The target is the mobilization protein of Clostridium botulinum, or possibly one domain of it: MCTNLTKTCVFRVSEKEKKDINKKAESNNLKPSEYLRKKVLEPNMNTINDLLDLRELYIKENIDITFLNKVIADLLNLQK

The starting binder is an antibody Fv, with each chain numbered sequentially: VH: EVKLVESGGDLVKPGGSLKLSCAASGFTFSSYNMSWVRQTPDKRLEWVATINADGDVKYYPDSVKGRFTISRDNAKNTLYLQIDSLKSEDTAIYFCARGQVGLEWDYWGQGTSVTVSS VL: DIVMTQSPATLSVTPGDRVSLSCRASQTILNDVHWYQQKSHESPRLLIKFATTLMSGIPSRFSGSGSGSDFTLSINSVEPEDVGVYYCQNSLYLPATFGGGTKLEIK

In silico complex, binder last:
């Protein structure tokens, strides 16, 4: 199934803010609209991904992940 | 050889209390998280408590929180479960289980039977 | 709480059959599922941890697959000694929860 983006959200920014958004989008290889959508809708994903990387290291080193899993689970529940 | 031996299961009345013990040998007990997992008569498995290696962090499901207390004595290589305010739904075989990195258990004891009946 | 749904409830097979046991979590649990075997009058035995990692001493005919919310335990050629109940278990979310089990029996 193809997911189409068919609706528009509009908001006003300063000229400086627009330049900052454009620079950040470019450094992530994203269009400004794609970048803004990602940051607004998925604000915790960078943190979750960093914690998942840490968890992989802990599993490899045989370190207890019970507390780390609780934090990851709580963050995943916030994304729902 | 890793060995876990539970004891202290009994027949008790509702509202009563029990203390279960698990004697551990064949591994460095103080380096492992330990848990209690129970199996009810219908063969369902239910996690009921976990304690970290040092003994200072404890986890329980809401179904037993406030009634069950997990503890350990690392000098005696023994895990404990204090069970208070017993209910008929606490009837089960209680297993002592050794944790891996998380809540997965590579060695289990034989279990000790707790029956709560009027 | 995460509900772990196992199917079928009972699986009757002939030795040598390839079998697959299903486990579904009520929401994504990453790869934090573990599989246990319990033979009659015995304690559970950990077969597979983290969806796919076979424990030392477990026969290679056992394997695990899946991620997210759908997981499978496979036995590529069932032996008579494999009779028992198989449980899956979530460890990402507290409380840790088990499925209701799949009973494997020989025809």
């Amino acid at each position: 199934m193809c997911t189409n983006l068919t609706k528009t959200c509009v908001f006003r920014v300063s000229e400086k803010e627009k330049k900052d958004i454009n620079k950040k989008a470019e450094s992530n290889n994203l269009k400004p609209s794609e970048y803004l959508r990602k940051k607004v809708l998925e604000p915790n994903m960078n943190t979750i991904n960093d914690l998942l990387d840490l968890r992989e290291l802990y599993i490899k080193e045989n370190i207890d992940i019970t507390f780390l899993n609780k934090v990851i689970a709580d963050l995943l529940n916030l994304q729902k | 050889e890793v060995k876990l031996v539970e004891s202290g299961g009994d027949l008790v009345k509702p509202g009563g209390s029990l203390k279960l013990s698990c004697a551990a040998s064949g591994f460095t007990f103080s380096s492992y998280n330990m848990s209690w997992v129970r199996q009810t008569p219908d063969k369902r498995l239910e996690w009921v408590a976990t304690i970290n290696a040092d003994g200072d962090v404890k986890y329980y499901p809401d179904s037993v929180k406030g009634r069950f207390t997990i503890s350990r004595d690392n000098a005696k290589n023994t895990l404990y479960l204090q069970i208070d305010s017993l209910k008929s739904e606490d009837t089960a075989i209680y297993f002592c289980a050794r944790g891996q990195v998380g809540l997965e258990w590579d060695y289990w004891g034989q279990g000790t039977s707790v029956t709560v009946s009027s | 709480d995460i509900v772990m749904t196992q199917s079928p409830a009972t699986l009757s097979v002939t030795p040598g059959d390839r079998v697959s046991l299903s486990c579904r979590a009520s929401q994504t649990i990453l790869n934090d599922v573990h599989w246990y075997q319990q033979k009659s009058h015995e304690s559970p035995r950990l077969l597979i941890k983290f969806a796919t990692t076979l424990m030392s001493g477990i026969p290679s005919r056992f394997s695990g697959s899946g991620s997210g919310s759908d997981f499978t335990l496979s036995i590529n050629s069932v032996e008579p000694e494999d009779v028992g109940v198989y449980y899956c278990q979530n460890s990402l979310y507290l409380p840790a929860t088990f499925g209701g089990g799949t009973k494997l029996e020989i025809k």

The site lies toward the target's C-terminus, where a helix bearing Leu52, Arg55 and Ile59 turns through a loop, Asn62 to Asp64, into a helix that runs from Ile65 toward Lys80. The heavy chain meets the loop and the first residues after it, while the light chain lies across both helices. All structures here are computed, and so is every verdict on whether a substitution strengthens, weakens or preserves binding; none is measured. Each candidate is compared with the parent, the best design up to that point.

The first candidate combines heavy-chain Val101→Met with light-chain Gln27→Glu and Asp32→Glu, and it ranks worse. In the parent, Val101 rests against target Asn62, Ile63 and Ile65, and its backbone hydrogen-bonds to that of Ile65. Gln27 hydrogen-bonds to target Asn77 and Lys80, while Asp32 forms a salt bridge with target Arg55 and a hydrogen bond with Asn69. The candidate cannot be placed reliably on the target, so the fate of these contacts is unknown.

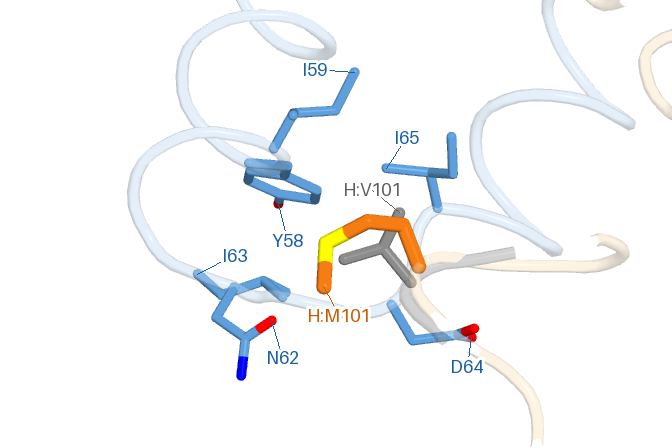
Heavy-chain Val101→Met beside target Asn62, Ile63 and Ile65, with the old side chain gray, the new one orange and the target's residues blue. Only one of the repeated predictions is pictured each time, with dashes for its possible hydrogen bonds; a bond that most other predictions lack is treated as absent in the text.

With heavy-chain Asn33→Ser and Val101→Gly, the predicted effect is negative. Asn33 hydrogen-bonds to target Asp64, which the shorter serine only grazes. Glycine keeps the backbone bond to target Ile65 but has no side chain to lay against the loop. Heavy-chain Gln100 gains a hydrogen bond to target Asn62, and light-chain Gln27 loses its bond to Lys80. The lost packing and polar contacts apparently outweigh the gain.

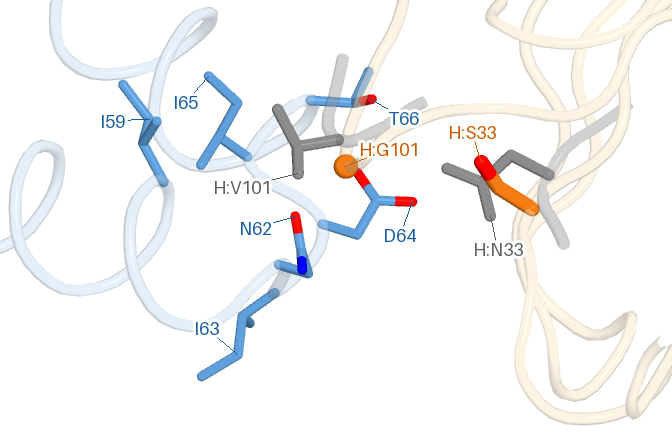
Heavy-chain Val101→Gly and Asn33→Ser near target Ile63, Asp64 and Ile65.

Heavy-chain Leu103→Asn together with light-chain Leu92→Ile ranks worse. The parent's leucines lie against target Thr66 and Asn69, respectively. Asparagine offers less nonpolar surface, and isoleucine moves the branch closer to the backbone. Either could spoil the fit, but the modelled complex is too uncertain to say which.

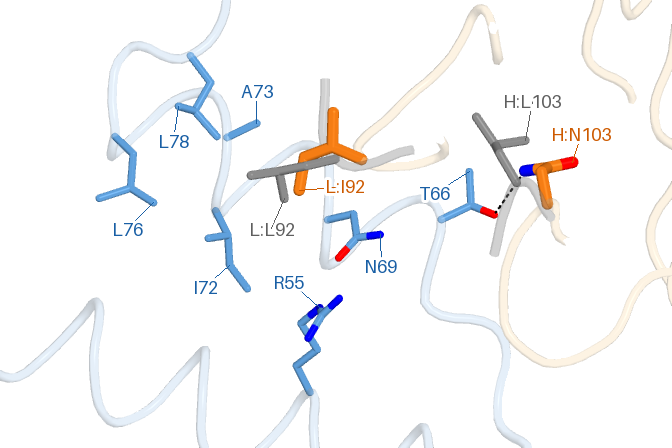
Light-chain Leu92→Ile and heavy-chain Leu103→Asn near target Thr66 and Asn69.

Pairing heavy-chain Gly99→Asn with Val101→Gly has a negative predicted effect. Neither residue at 99 makes lasting contact with the target. Gly101 again keeps the backbone bond while giving up the packing on target Asn62, Ile63 and Ile65, and light-chain Leu92 loses its contact with target Asn69. This suggests that the backbone bond is no substitute for valine's side chain.

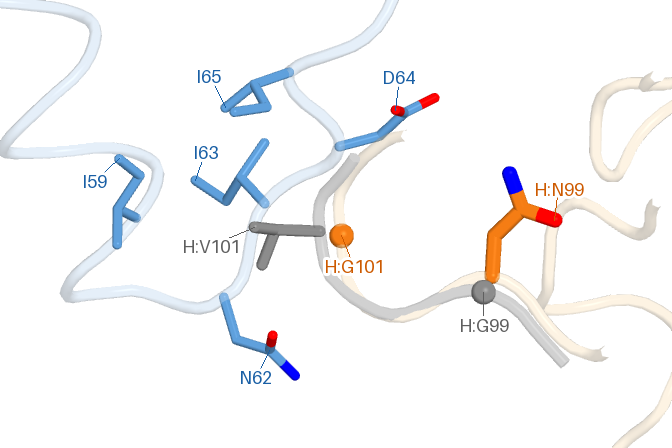
Heavy-chain Val101→Gly and Gly99→Asn by target Asn62, Ile63 and Ile65.

A candidate carrying heavy-chain Asn33→Asp and Val101→Phe plus light-chain Tyr93→His ranks worse, and its position on the target is unresolved. Aspartate puts a negative charge where the parent bonds to target Asp64, inviting repulsion. Phenylalanine needs much more room than valine, and histidine replaces the ring resting on target Ala73 with a smaller, more polar one. Each is a plausible cost.

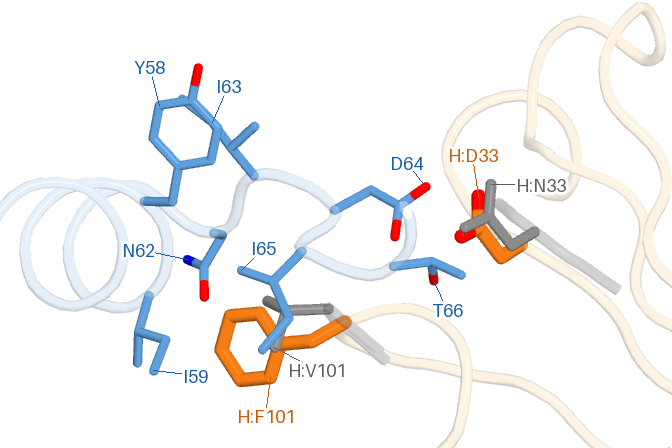
Heavy-chain Val101→Phe and Asn33→Asp near target Ile63, Asp64 and Ile65.

For light-chain Leu30→Asp and Leu94→Trp, the predicted effect is strongly negative. Both leucines make only glancing contact in the parent, Leu30 with target Leu52, Arg55, Ile72 and Leu76, and Leu94 with target Lys70. No dependable complex emerges, and such slight contacts do little to explain so large a drop. A charge facing mostly nonpolar residues may be costly, as may tryptophan's bulk.

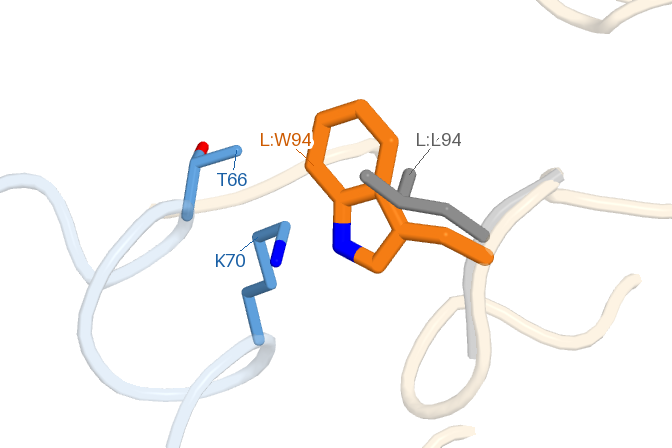
Light-chain Leu94→Trp, laid onto the parent's pose, near target Thr66 and Lys70.

Heavy-chain Asn33→Ser, Gln100→Tyr and Val101→Gly together rank worse. The serine and glycine have already been seen to give up the bond to target Asp64 and the packing along the loop. Adding tyrosine at 100, where glutamine has no stable contact in the parent, does not rescue them, and this time the binding geometry is uncertain too.

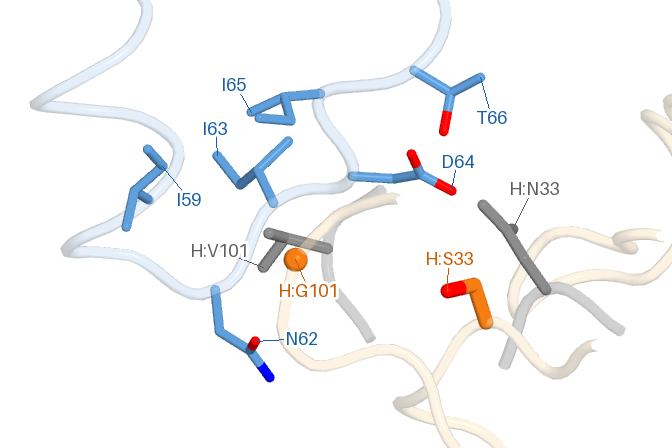
Heavy-chain Val101→Gly and Asn33→Ser against the target segment from Asn62 to Thr66.

Heavy-chain Val101→His with light-chain Leu30→His and Phe50→Val ranks far worse. In the parent, Phe50 covers target Ile59 and Ile65, adjoining the surface held by Val101. Valine at 50 would cover less, and the histidines bring polar rings to largely hydrophobic surroundings. Erosion of this nonpolar contact is a reasonable inference, though there is no trustworthy structure to confirm it.

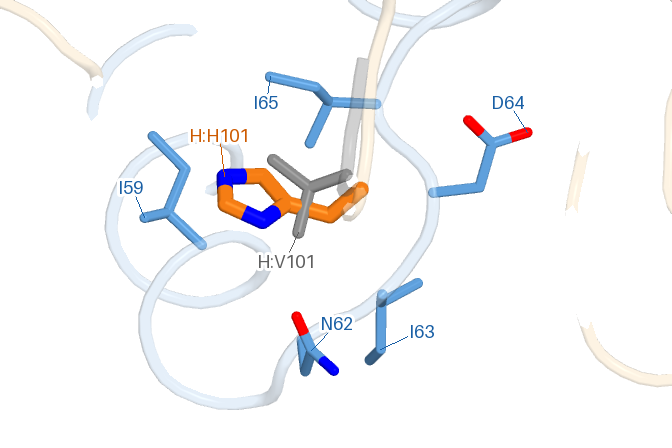
Heavy-chain Val101→His beside target Ile59, Ile63 and Ile65.

With heavy-chain Asn33→Ile and Gln100→Arg, the predicted effect is positive. Isoleucine trades the hydrogen bond to target Asp64 for packing against the same residue. Arginine, with its long aliphatic stem, lies against target Asn62 where glutamine had no lasting contact; no salt bridge is seen. Heavy-chain Val101 also reaches target Ile59. Closer coverage of the loop may explain the gain, which belongs to the pair. Both substitutions are carried forward in the new parent.

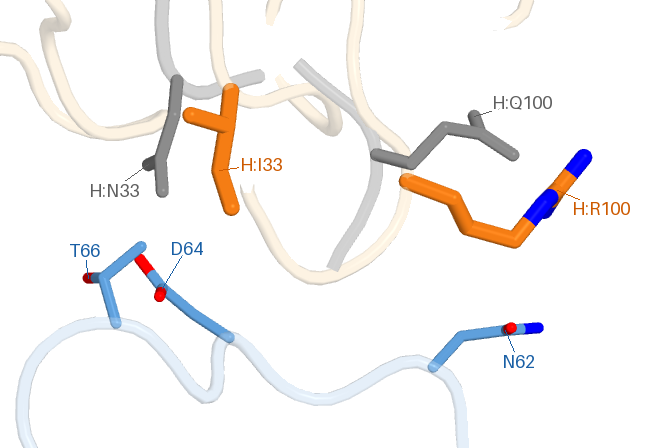
Heavy-chain Asn33→Ile and Gln100→Arg with target Asn62, Asp64 and Thr66.

Light-chain Asp32→Glu, Phe50→Tyr and Ser91→Arg yield a candidate that ranks far worse and has no well-defined placement. Glutamate retains the charge but may overshoot the spacing that lets Asp32 engage both target Arg55 and Asn69. Tyrosine adds a hydroxyl near target Ile59 and Ile65, and arginine demands space where serine just brushes target Asn69. The three effects cannot be separated.

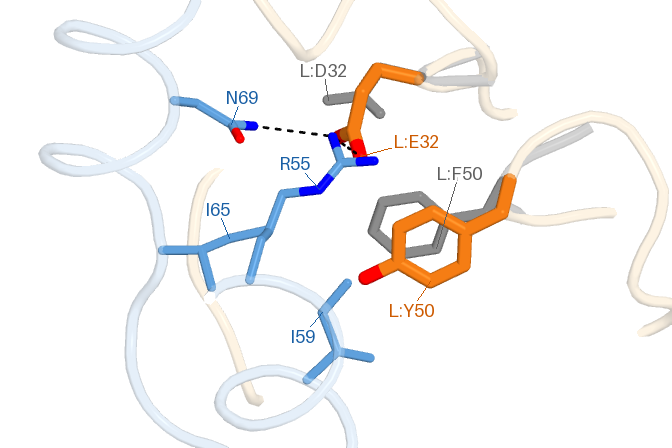
Light-chain Asp32→Glu and Phe50→Tyr among target Arg55, Ile59, Ile65 and Asn69.

The predicted effect of light-chain Leu30→Tyr and Tyr93→Arg is strongly negative. In the current parent, Leu30 rests on target Leu76, and Tyr93 lies against target Ala73 and Asn77. The candidate's complex is unreliable, but a bulky ring at 30 and a flexible, charged chain at 93 may both match this helical face less well.

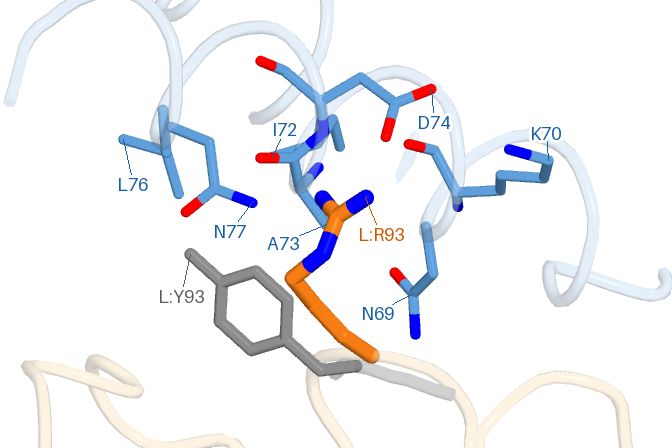
Light-chain Tyr93→Arg, laid onto the parent's pose, near target Ala73, Leu76 and Asn77.

Light-chain Gln27→Tyr, Ser91→Gly and Tyr93→Phe together rank better. Tyr27 gives up glutamine's hydrogen bonds to target Asn77 and Lys80, instead packing against Leu76 and Lys80 and bonding to the backbone of Leu76. Gly91 forms a backbone hydrogen bond to target Asn69, which serine hardly reached. Phe93 keeps the contacts with target Ala73 and Asn77 and adds Leu76. Two aromatic rings now share an exposed leucine, a likely benefit, although no substitution is tested alone. All three pass into the new parent.

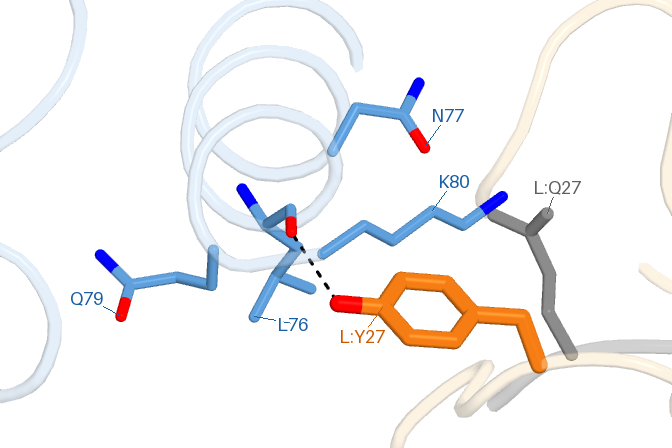
Light-chain Gln27→Tyr beside target Leu76, Asn77 and Lys80.

Light-chain Gly91→Val with Phe93→Gly ranks far worse, leaving the arrangement of the complex in doubt. Glycine at 93 removes the ring that spans target Ala73, Leu76 and Asn77. Valine at 91 adds a branched side chain that could hinder the backbone's approach to target Asn69.

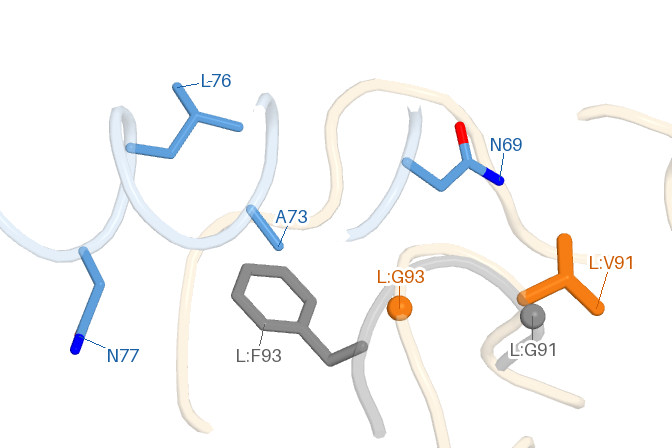
Light-chain Phe93→Gly and Gly91→Val near target Asn69, Ala73, Leu76 and Asn77.

Combining heavy-chain Ile33→Val and Gly102→Asp with light-chain Asp32→Glu has a strongly negative predicted effect. Valine shortens the side chain lying on target Asp64, and aspartate introduces bulk and charge where Gly102 skims target Ile65 and Thr66. Glutamate lengthens the partner of target Arg55, as in two earlier candidates that also ranked worse. With no credible structure and several changes at once, it remains only a suspect.

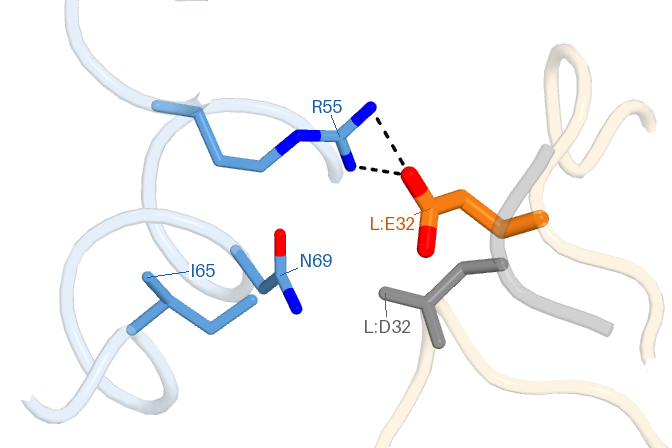
Light-chain Asp32→Glu with target Arg55, Ile65 and Asn69.

A candidate with heavy-chain Val101→Ile and light-chain Asn31→Asp and Gly91→Arg ranks far worse. Isoleucine only modestly enlarges the residue nestled against the target loop, and aspartate could in principle turn Asn31's hydrogen bond to target Arg55 into a salt bridge. Arginine, however, is very large for a position whose backbone bonds to target Asn69. Crowding there would fit the earlier results at 91, but the prediction is too uncertain to show it.

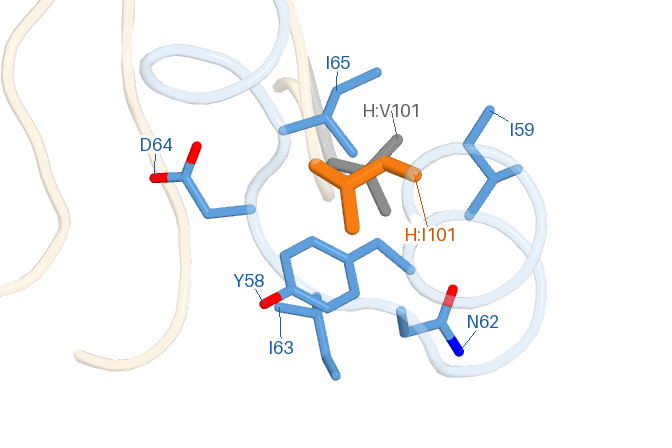
Heavy-chain Val101→Ile, laid onto the parent's pose, near target Ile59, Ile63 and Ile65.

Heavy-chain Gly99→Ser with light-chain Leu30→Ile ranks better. Ile30 keeps the contact with target Leu76 and adds Leu52, linking the two helices. Nearby, light-chain Thr28 settles against target Leu76 and Asp32 adds packing to its salt bridge with Arg55, while heavy-chain Val101 loses target Ile59. Ser99, like glycine, has no persistent target contact, so the contacts reveal no role for it. A snugger light-chain fit is the likely explanation, and both substitutions join the parent.

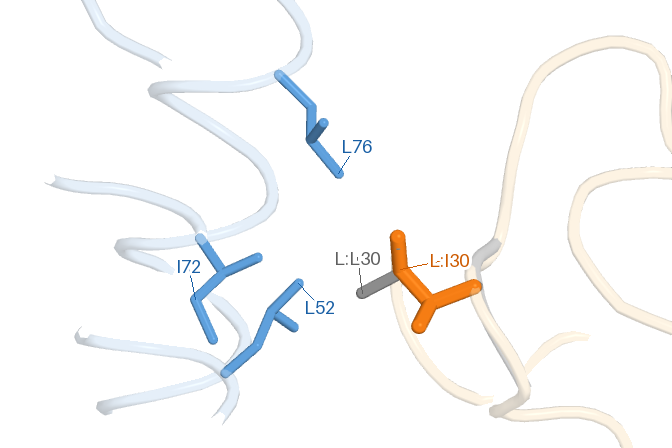
Light-chain Leu30→Ile with target Leu52, Ile72 and Leu76.

For light-chain Asp32→Ile and Phe93→Trp, the predicted effect is strongly negative, and no convincing complex forms in the model. Isoleucine can supply neither the salt bridge to target Arg55 nor the side-chain hydrogen bond to Asn69. Tryptophan stays aromatic but may be too broad for the place phenylalanine occupies by target Ala73, Leu76 and Asn77.

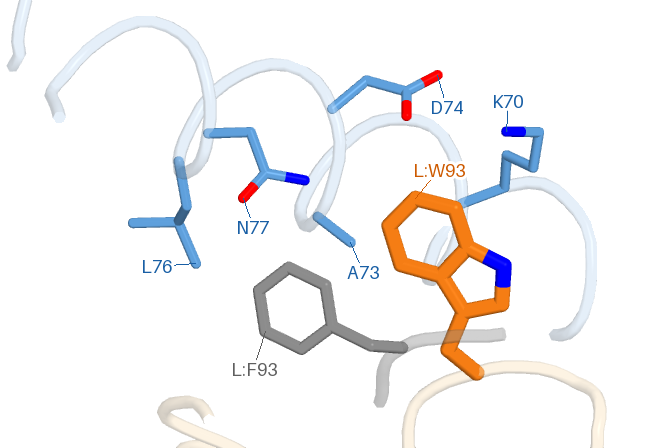
Light-chain Phe93→Trp near target Ala73, Leu76 and Asn77.

The best design overall carries heavy-chain Asn33→Ile, Gly99→Ser and Gln100→Arg with light-chain Gln27→Tyr, Leu30→Ile, Ser91→Gly and Tyr93→Phe. It ranks far better than the starting antibody, and its interface is predicted with confidence.

Its sequence is: VH: EVKLVESGGDLVKPGGSLKLSCAASGFTFSSYIMSWVRQTPDKRLEWVATINADGDVKYYPDSVKGRFTISRDNAKNTLYLQIDSLKSEDTAIYFCARSRVGLEWDYWGQGTSVTVSS VL: DIVMTQSPATLSVTPGDRVSLSCRASYTIINDVHWYQQKSHESPRLLIKFATTLMSGIPSRFSGSGSGSDFTLSINSVEPEDVGVYYCQNGLFLPATFGGGTKLEIK

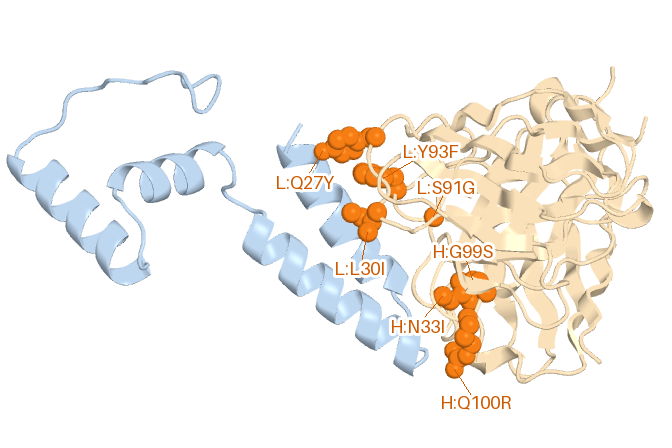
The whole final complex, with the target pale blue, the binder pale orange and the side chains that differ from the start as orange spheres.

The predictions favor a binder that covers the target's hydrophobic residues closely while preserving a polar center. At that center, light-chain Asp32 engages target Arg55 and Asn69, supported by Asn31 and Leu92, with glycine at 91 leaving room for a close approach. Around target Leu52, Ala73 and Leu76, the light chain does best with a branched aliphatic residue at 30 and aromatic rings at 27 and 93, specifically isoleucine, tyrosine and phenylalanine, with Thr28 alongside. Light-chain Phe50 covers target Ile59 and Ile65. At the target loop, the favored heavy chain has a compact Val101 with its backbone bond to Ile65, Ile33 against Asp64, Arg100 along Asn62 and Tyr59 on Thr66.

Because every candidate changes several residues, the cautions rest on patterns rather than isolated tests. The predictions disfavor candidates that lengthen light-chain Asp32 or remove its charge, enlarge light-chain 91 beyond serine, replace Phe50, or put charged, very small or oversized residues at light-chain 30 and 93. In the heavy chain they disfavor those that place an acid opposite target Asp64 or make Val101 either larger or smaller.